Engineer: The target is a carboxyltransferase domain-containing protein from Gammaproteobacteria: MWYDESVGPELALVAKRAGLSVDELIQQHCNHDYCVFALGFAPGYGFMGLVDEALATPRLKTLRRKVAAGSVGIADRQTAIYPLLSPGGWNILGRTNVPLFEYAKRGEPLFRPGDKVRFRAISREEFEADGGDTTPMEERS

The starting minibinder is: SKEERKKKLEKVLKKAKKNLVKEVNKSVKKMEKSKNPELRKEAKDFEYNKDRTIEAFLFARDNPDDFEDVKIENLEPMAKYKWQVAD

Structure prediction before any mutation:
């Protein structure tokens, strides 16, 4: 997962709300095992939790029009990866290059209920090398 | 045509919304009956996911030009997707 404000527009906001530096937020989000407690919304979408209570953040009051596929967010004590471009109200911290929707379409979803998931922080360079799309998140319209 | 795509998008999102309401309601009931207290606690927040997702579907319906890059065929599974809840 690439944690960066260009692709995770709420990264600094969530850190400030938690009383943390951005680096501390990143470490607390990625240094934790999450459990997939449900699959829903769309194929490949895994609801995971629980994020540390210090990181818990209410959903955006106004939906972001376009959340890019691969975006990783927090809503209350949940975290998840968006498998498709969609509107959304989660606080976005960064982006992954995991083809969740494509695997789910083949009948081979990456996440299953009960799975343990841990995020790993990577650089922009590593993200691009893995074929990641570094296009900045579109501003809210 | 843009008009044909807009109508097809509205149909798919309407079906997806119906399925969402059904599947979230079933999932919340299952979470409320879970022997795992963490899942029982999350049932309320999970119902809130329904409300926010409905808002997102209505936004996409009302702003179809914003989602021209989304292939309607990728949305069709959402109309019949069965949600799964951990035990």
């Amino acid at each position: 997962m690439w944690y960066d404000e260009s692709v995770g527009p709420e990264l600094a906001l969530v850190a400030k709300r938690a009383g943390l530096s951005v680096d501390e937020l990143i470490q607390q989000h990625c240094n934790h095992d999450y459990c997939v407690f449900a699959l829903g919304f769309a194929p490949g979408y895994g609801f995971m939790g629980l994020v540390d209570e210090a990181l818990a953040t209410p959903r955006l009051k106004t939906l972001r029009r376009k959340v890019a596929a691969g975006s990783v967010g927090i809503a209350d004590r949940q975290t998840a990866i968006y498998p498709l471009l969609s509107p959304g109200g989660w606080n976005i911290l960064g982006r992954t290059n995991v083809p969740l929707f494509e695997y789910a379409k083949r009948g081979e979803p990456l996440f299953r209920p009960g799975d343990k998931v841990r995020f790993r922080a990577i650089s922009r360079e590593e993200f691009e090398a893995d074929g990641g799309d570094t296009t900045p998140m579109e501003e809210r319209s | 045509s843009k008009e044909e795509r807009k109508k097809k998008l509205e149909k798919v999102l309407k079906k997806a919304k119906k399925n969402l309401v059904k599947e979230v309601n079933k999932s919340v009931k299952k979470m409320e009956k879970s022997k795992n207290p963490e899942l029982r606690k999350e049932a309320k927040d999970f119902e809130y996911n329904k409300d926010r997702t409905i808002e997102a579907f209505l936004f996409a319906r009302d702003n179809p030009d914003d989602f021209e890059d989304v292939k309607i065929e990728n949305l069709e599974p959402m109309a019949k997707y069965k949600w799964q809840v951990a035990d």

All structures and binding effects here are inferred by computation, not observed.

Is D69L/Y81L likely to make the binder stickier?

Analyst: No, likely less sticky. Binder Tyr81 originally rests against target Gly40, Ala42 and Pro43, while binder Asp69 grazes target Lys66 and Leu85. The variant cannot be placed reliably on the target, so contacts cannot tell us which mutation is responsible.

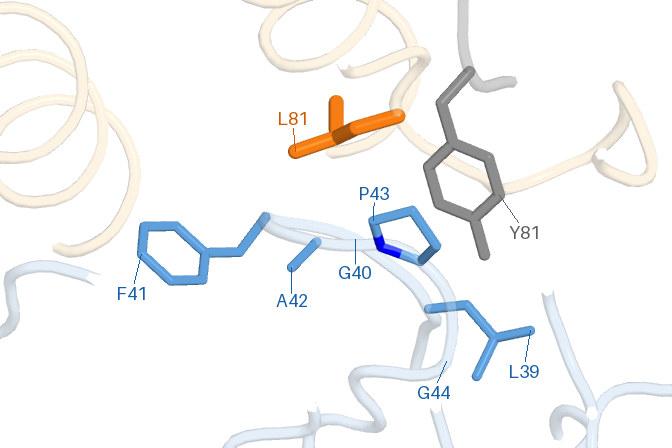
Y81L beside target Gly40 to Pro43, with the old side chain gray, the new one orange and the target blue. Dashes in these pictures mark polar contacts in a single prediction; the discussion ignores those that don't recur across predictions.

Engineer: Is the E55I version a better binder than the parent sequence?

Analyst: No, they're predicted to be on par, so the parent stays. Glutamate and isoleucine both lie against target Leu63, suggesting this helix 2 position does not need its charge.

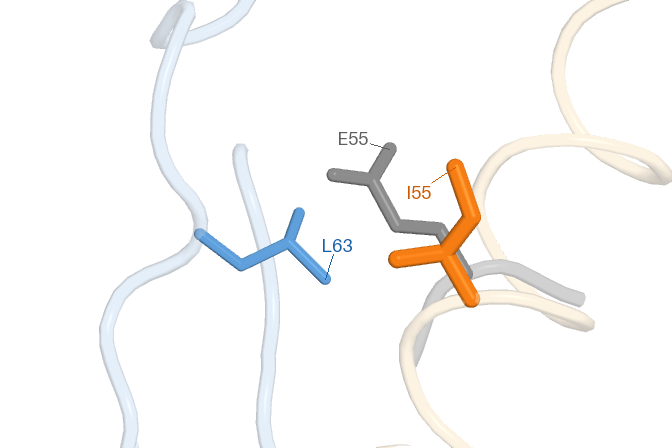
E55I beside target Leu63.

Engineer: How does R52E/F59L/A86I fare?

Analyst: It is predicted to fare far better and becomes the parent sequence. In helix 2, binder Arg52 sits against target Arg59, another positive residue. Glu52 instead forms a salt bridge with it and hydrogen bonds to target Trp90 and the Gly89 backbone. Binder Leu59 trades target Arg65 for Leu63, and binder Ile86 adds target Gly114. The charge reversal is a plausible cause, but it is not isolated.

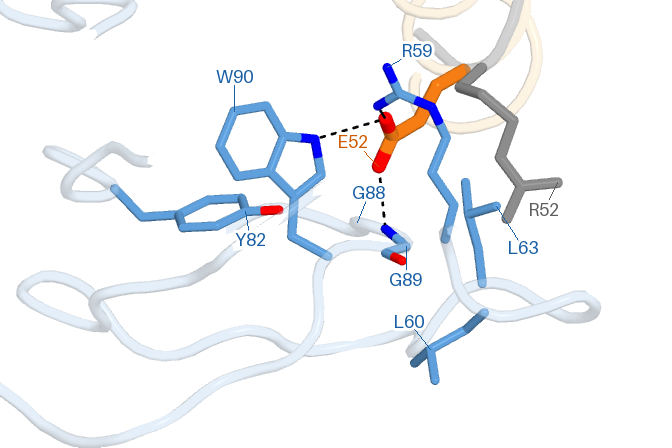
R52E among target Arg59, Leu63, Gly89 and Trp90.

Engineer: Should A60I make the binder stickier?

Analyst: Yes, likely much stickier, and it is carried forward. Both residues touch target Pro87 from helix 2, and isoleucine may cover that nonpolar ring more fully. Other contacts rearrange too, with binder Phe67 replacing binder Asn63 against target Arg65.

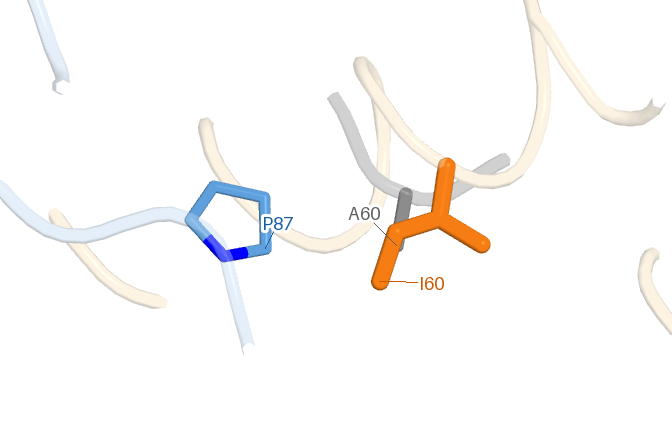
A60I beside target Pro87.

Engineer: Is N49T/D69Y/M78V a better binder than this parent?

Analyst: No, it's predicted to be far poorer, and the binder shifts position. In helix 2, Thr49 keeps Asn49's hydrogen bond to target Arg59 but loses the one to Gln78. Binder Tyr69 gives up a salt bridge to target Lys66, and Val78 in helix 3 loses methionine's contact with target Ala42. Any of these could contribute.

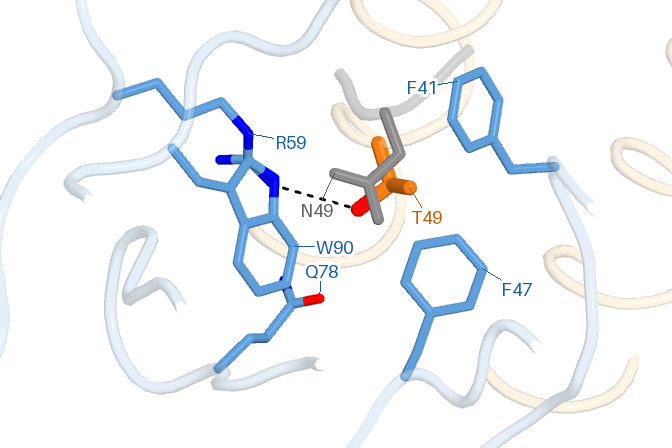
N49T among target Phe47, Arg59 and Gln78.

Engineer: How does E42L/I86A compare?

Analyst: It fares better in the predictions and becomes the parent sequence. Binder Glu42 touches target Leu50, whereas Leu42 also reaches target Phe37 and Arg77, plausibly suiting this largely nonpolar patch. Nearby on helix 2, Asp45 gains hydrogen bonds to target Arg77 and Gln78. Binder position 86 returns to alanine and keeps its backbone bond to target Phe37. The two mutations' effects cannot be separated.

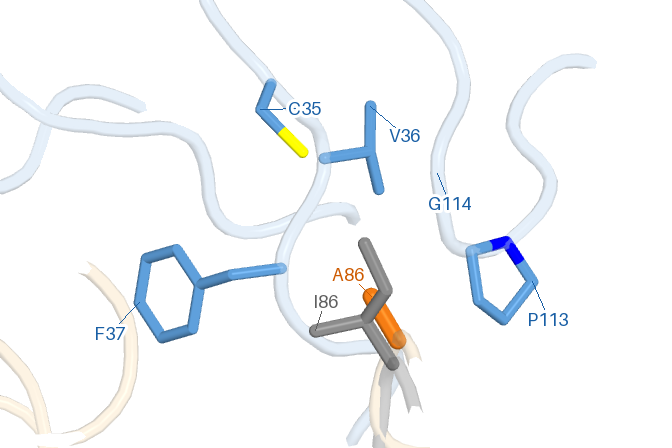
I86A beside target Phe37, Pro113 and Gly114.

Engineer: Is N49F/D66W/V85I likely to be stickier?

Analyst: No, likely much less sticky. Binder Phe49 meets target Phe41, Tyr45 and Phe47 but forfeits asparagine's hydrogen bonds to target Arg59, Gln78 and Trp90. In the binder's loops, Trp66 loses a salt bridge to target Arg65, and position 85 stays peripheral. The added aromatic contact may not repay the lost polar bonds.

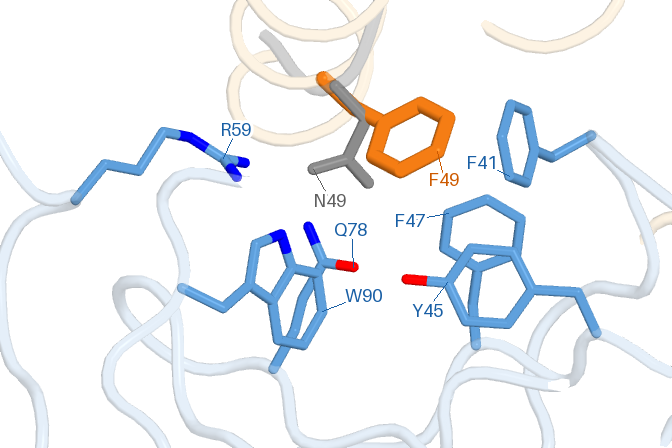
N49F among target Phe41, Tyr45, Phe47, Arg59, Gln78 and Trp90.

Engineer: Is the F46V version a better binder?

Analyst: No, it's expected to be poorer. From helix 2, Phe46 spans target Phe37, Ala38, Phe41 and Phe47, while valine reaches only Phe37. It is probably too small for this aromatic patch.

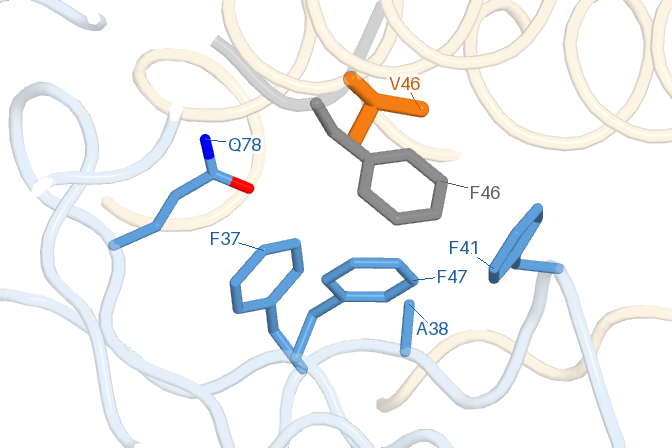
F46V among target Phe37, Ala38, Phe41 and Phe47.

Engineer: How does E38Q/V85E fare against the target?

Analyst: It is predicted to fare worse. Binder position 38 still lies against target Leu50, and binder position 85 still only brushes target Phe37, Ala38 and Pro113. The contacts do not explain the decline.

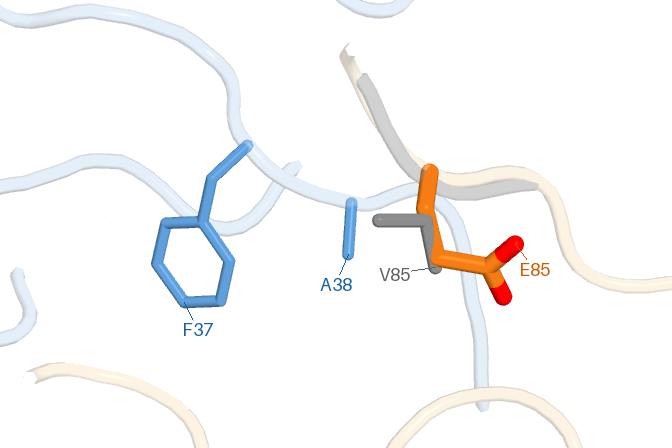
V85E beside target Phe37 and Ala38.

Engineer: Would D69M make the binder stickier?

Analyst: No, likely far less sticky. Methionine keeps this loop's contact with target Leu85 but loses aspartate's salt bridge to target Lys66, suggesting that the charge pair matters. Binder Leu20, Phe46 and Asn49 also lose contact with target Phe41.

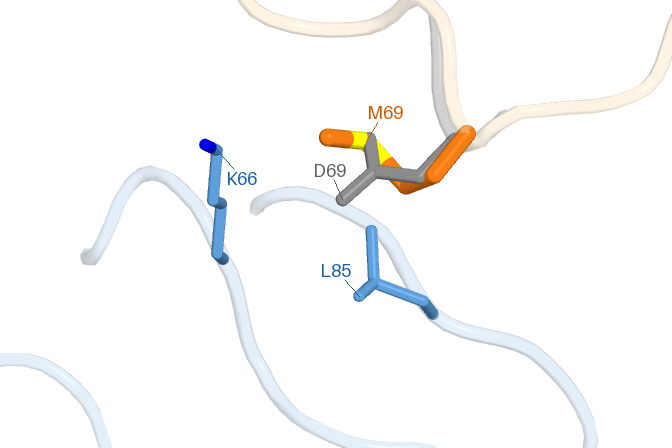
D69M beside target Lys66 and Leu85.

Engineer: Does Y48Q/Y81F bind better than the parent sequence?

Analyst: No, they're modelled as on par, and the parent is kept. Binder position 48 hardly reaches the target either way. Binder Phe81 retains tyrosine's contacts with target Gly40, Ala42 and Pro43 and adds Leu39, so the hydroxyl looks dispensable.

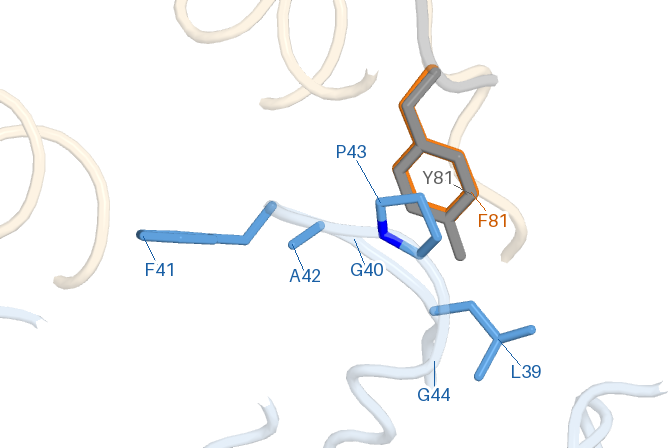
Y81F beside target Leu39, Gly40, Ala42 and Pro43.

Engineer: How does N49E/L59V fare?

Analyst: Far worse, by prediction. Binder Glu49 forms a salt bridge with target Arg59 and still bonds to Trp90, but loses the hydrogen bond to Gln78. Binder Val59 keeps target Pro87 but no longer reaches Leu63. Another acid between binder Asp45 and Glu52 may crowd negative charges, though the shorter valine could also be costly.

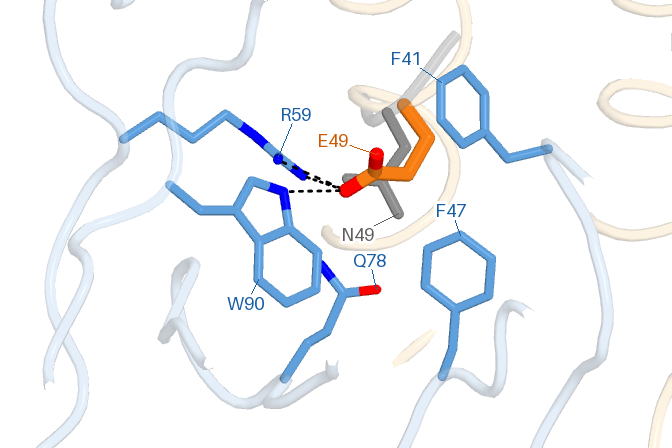
N49E among target Phe47, Arg59, Gln78 and Trp90.

Engineer: Is L42G/N49H/V70W likely to add stickiness?

Analyst: No, it's likely much less sticky. Binder Gly42 loses most of leucine's contact with target Phe37, Leu50 and Arg77. Binder His49 hydrogen bonds to target Gln78 but no longer to Arg59 or Trp90. Binder Trp70 reaches target Phe41, Leu84 and Ser86, where valine only skims Leu85, yet that apparently does not compensate.

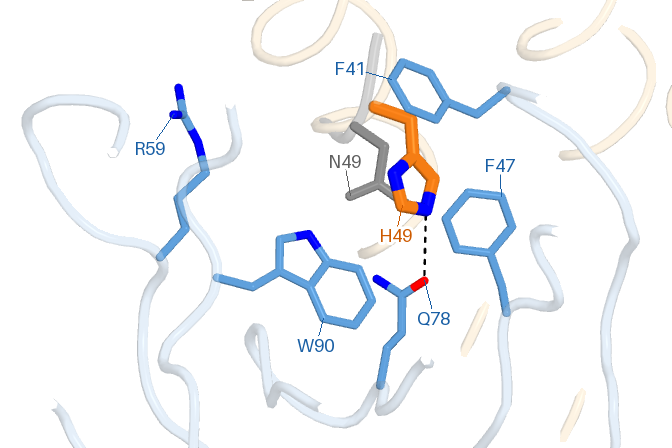
N49H among target Phe47, Arg59, Gln78 and Trp90.

Engineer: Is the D66R version the better binder?

Analyst: No, they're predicted to be level, so Asp66 stays. Arginine replaces this loop's salt bridge to target Arg65 with contact between like charges, while the backbone hydrogen bond to target Lys66 persists. This particular salt bridge seems to contribute little.

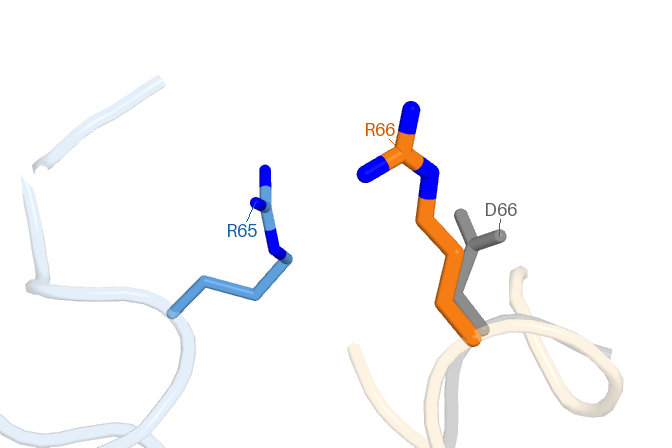
D66R beside target Arg65.

Engineer: How does K41M/Q84N compare with the parent sequence?

Analyst: It is expected to fare about equally and is not adopted. Met41 in helix 2 makes fuller contact with target Leu50 than lysine does. Binder Asn84, like glutamine, touches target Pro113 and pairs with target Leu39 through the backbone, which may explain the tolerance.

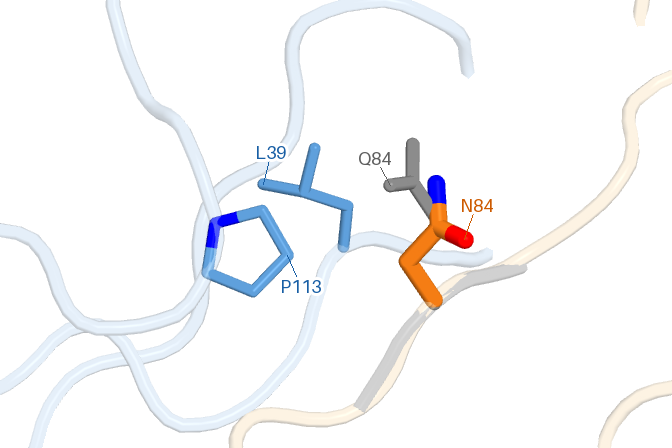
Q84N beside target Leu39 and Pro113.

Engineer: Is A56V/Y81I likely to make the binder stickier?

Analyst: No, likely less sticky. Val56 in helix 2 adds target Leu63 to alanine's contact with Pro87. Binder Ile81 adds target Phe41, but binder Leu20, Phe46 and Asn49 lose that ring as binder Phe57 and Met78 gain it. Either branched side chain may disturb the fit.

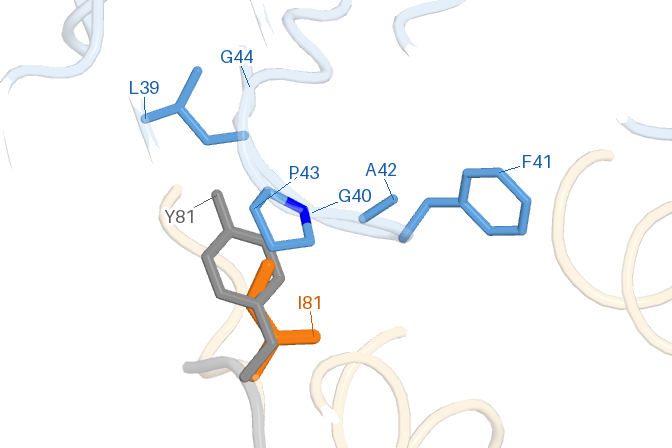
Y81I beside target Gly40, Phe41, Ala42 and Pro43.

Engineer: Which design ranks highest overall?

Analyst: The one carrying E42L/R52E/F59L/A60I, predicted to bind far better than the start: SKEERKKKLEKVLKKAKKNLVKEVNKSVKKMEKSKNPELRKLAKDFEYNKDETIEAFLLIRDNPDDFEDVKIENLEPMAKYKWQVAD

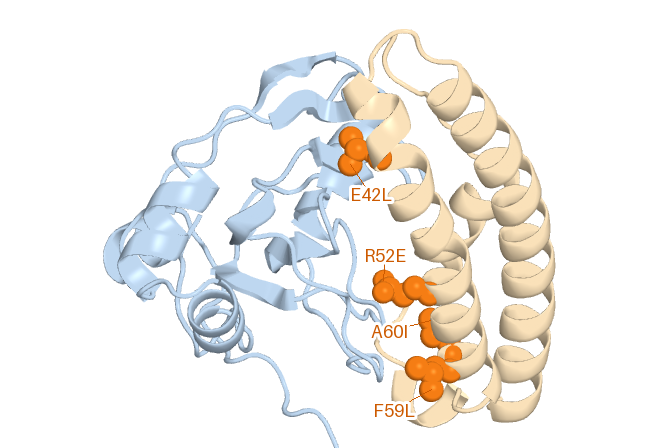
The final complex, with the target pale blue, the binder pale orange and side chains that differ from the start as orange spheres.

Engineer: What does this target want from a binder?

Analyst: The predictions favor a helix 2 with polar residues between two nonpolar patches. At one end, binder Leu42 and aromatic Phe46 cover the surface around target Phe37. At the other, binder Leu59 and Ile60 cover target Pro87. Between them, binder Asn49 and acidic Glu52 bond to target Arg59 and Trp90, with the asparagine also reaching Gln78.

In the binder's loops, they favor an acid at 69 facing target Lys66 and an aromatic ring at 81 against target Pro43, while positions 84 and 86 supply backbone bonds. Single mutations support Phe46, Ile60 and Asp69, whereas the other preferences rest on combined changes.

They argue against shrinking binder Phe46, removing Asp69's charge or placing an aliphatic residue at 81. Every variant replacing Asn49 is also predicted to be far worse, although each carries other mutations.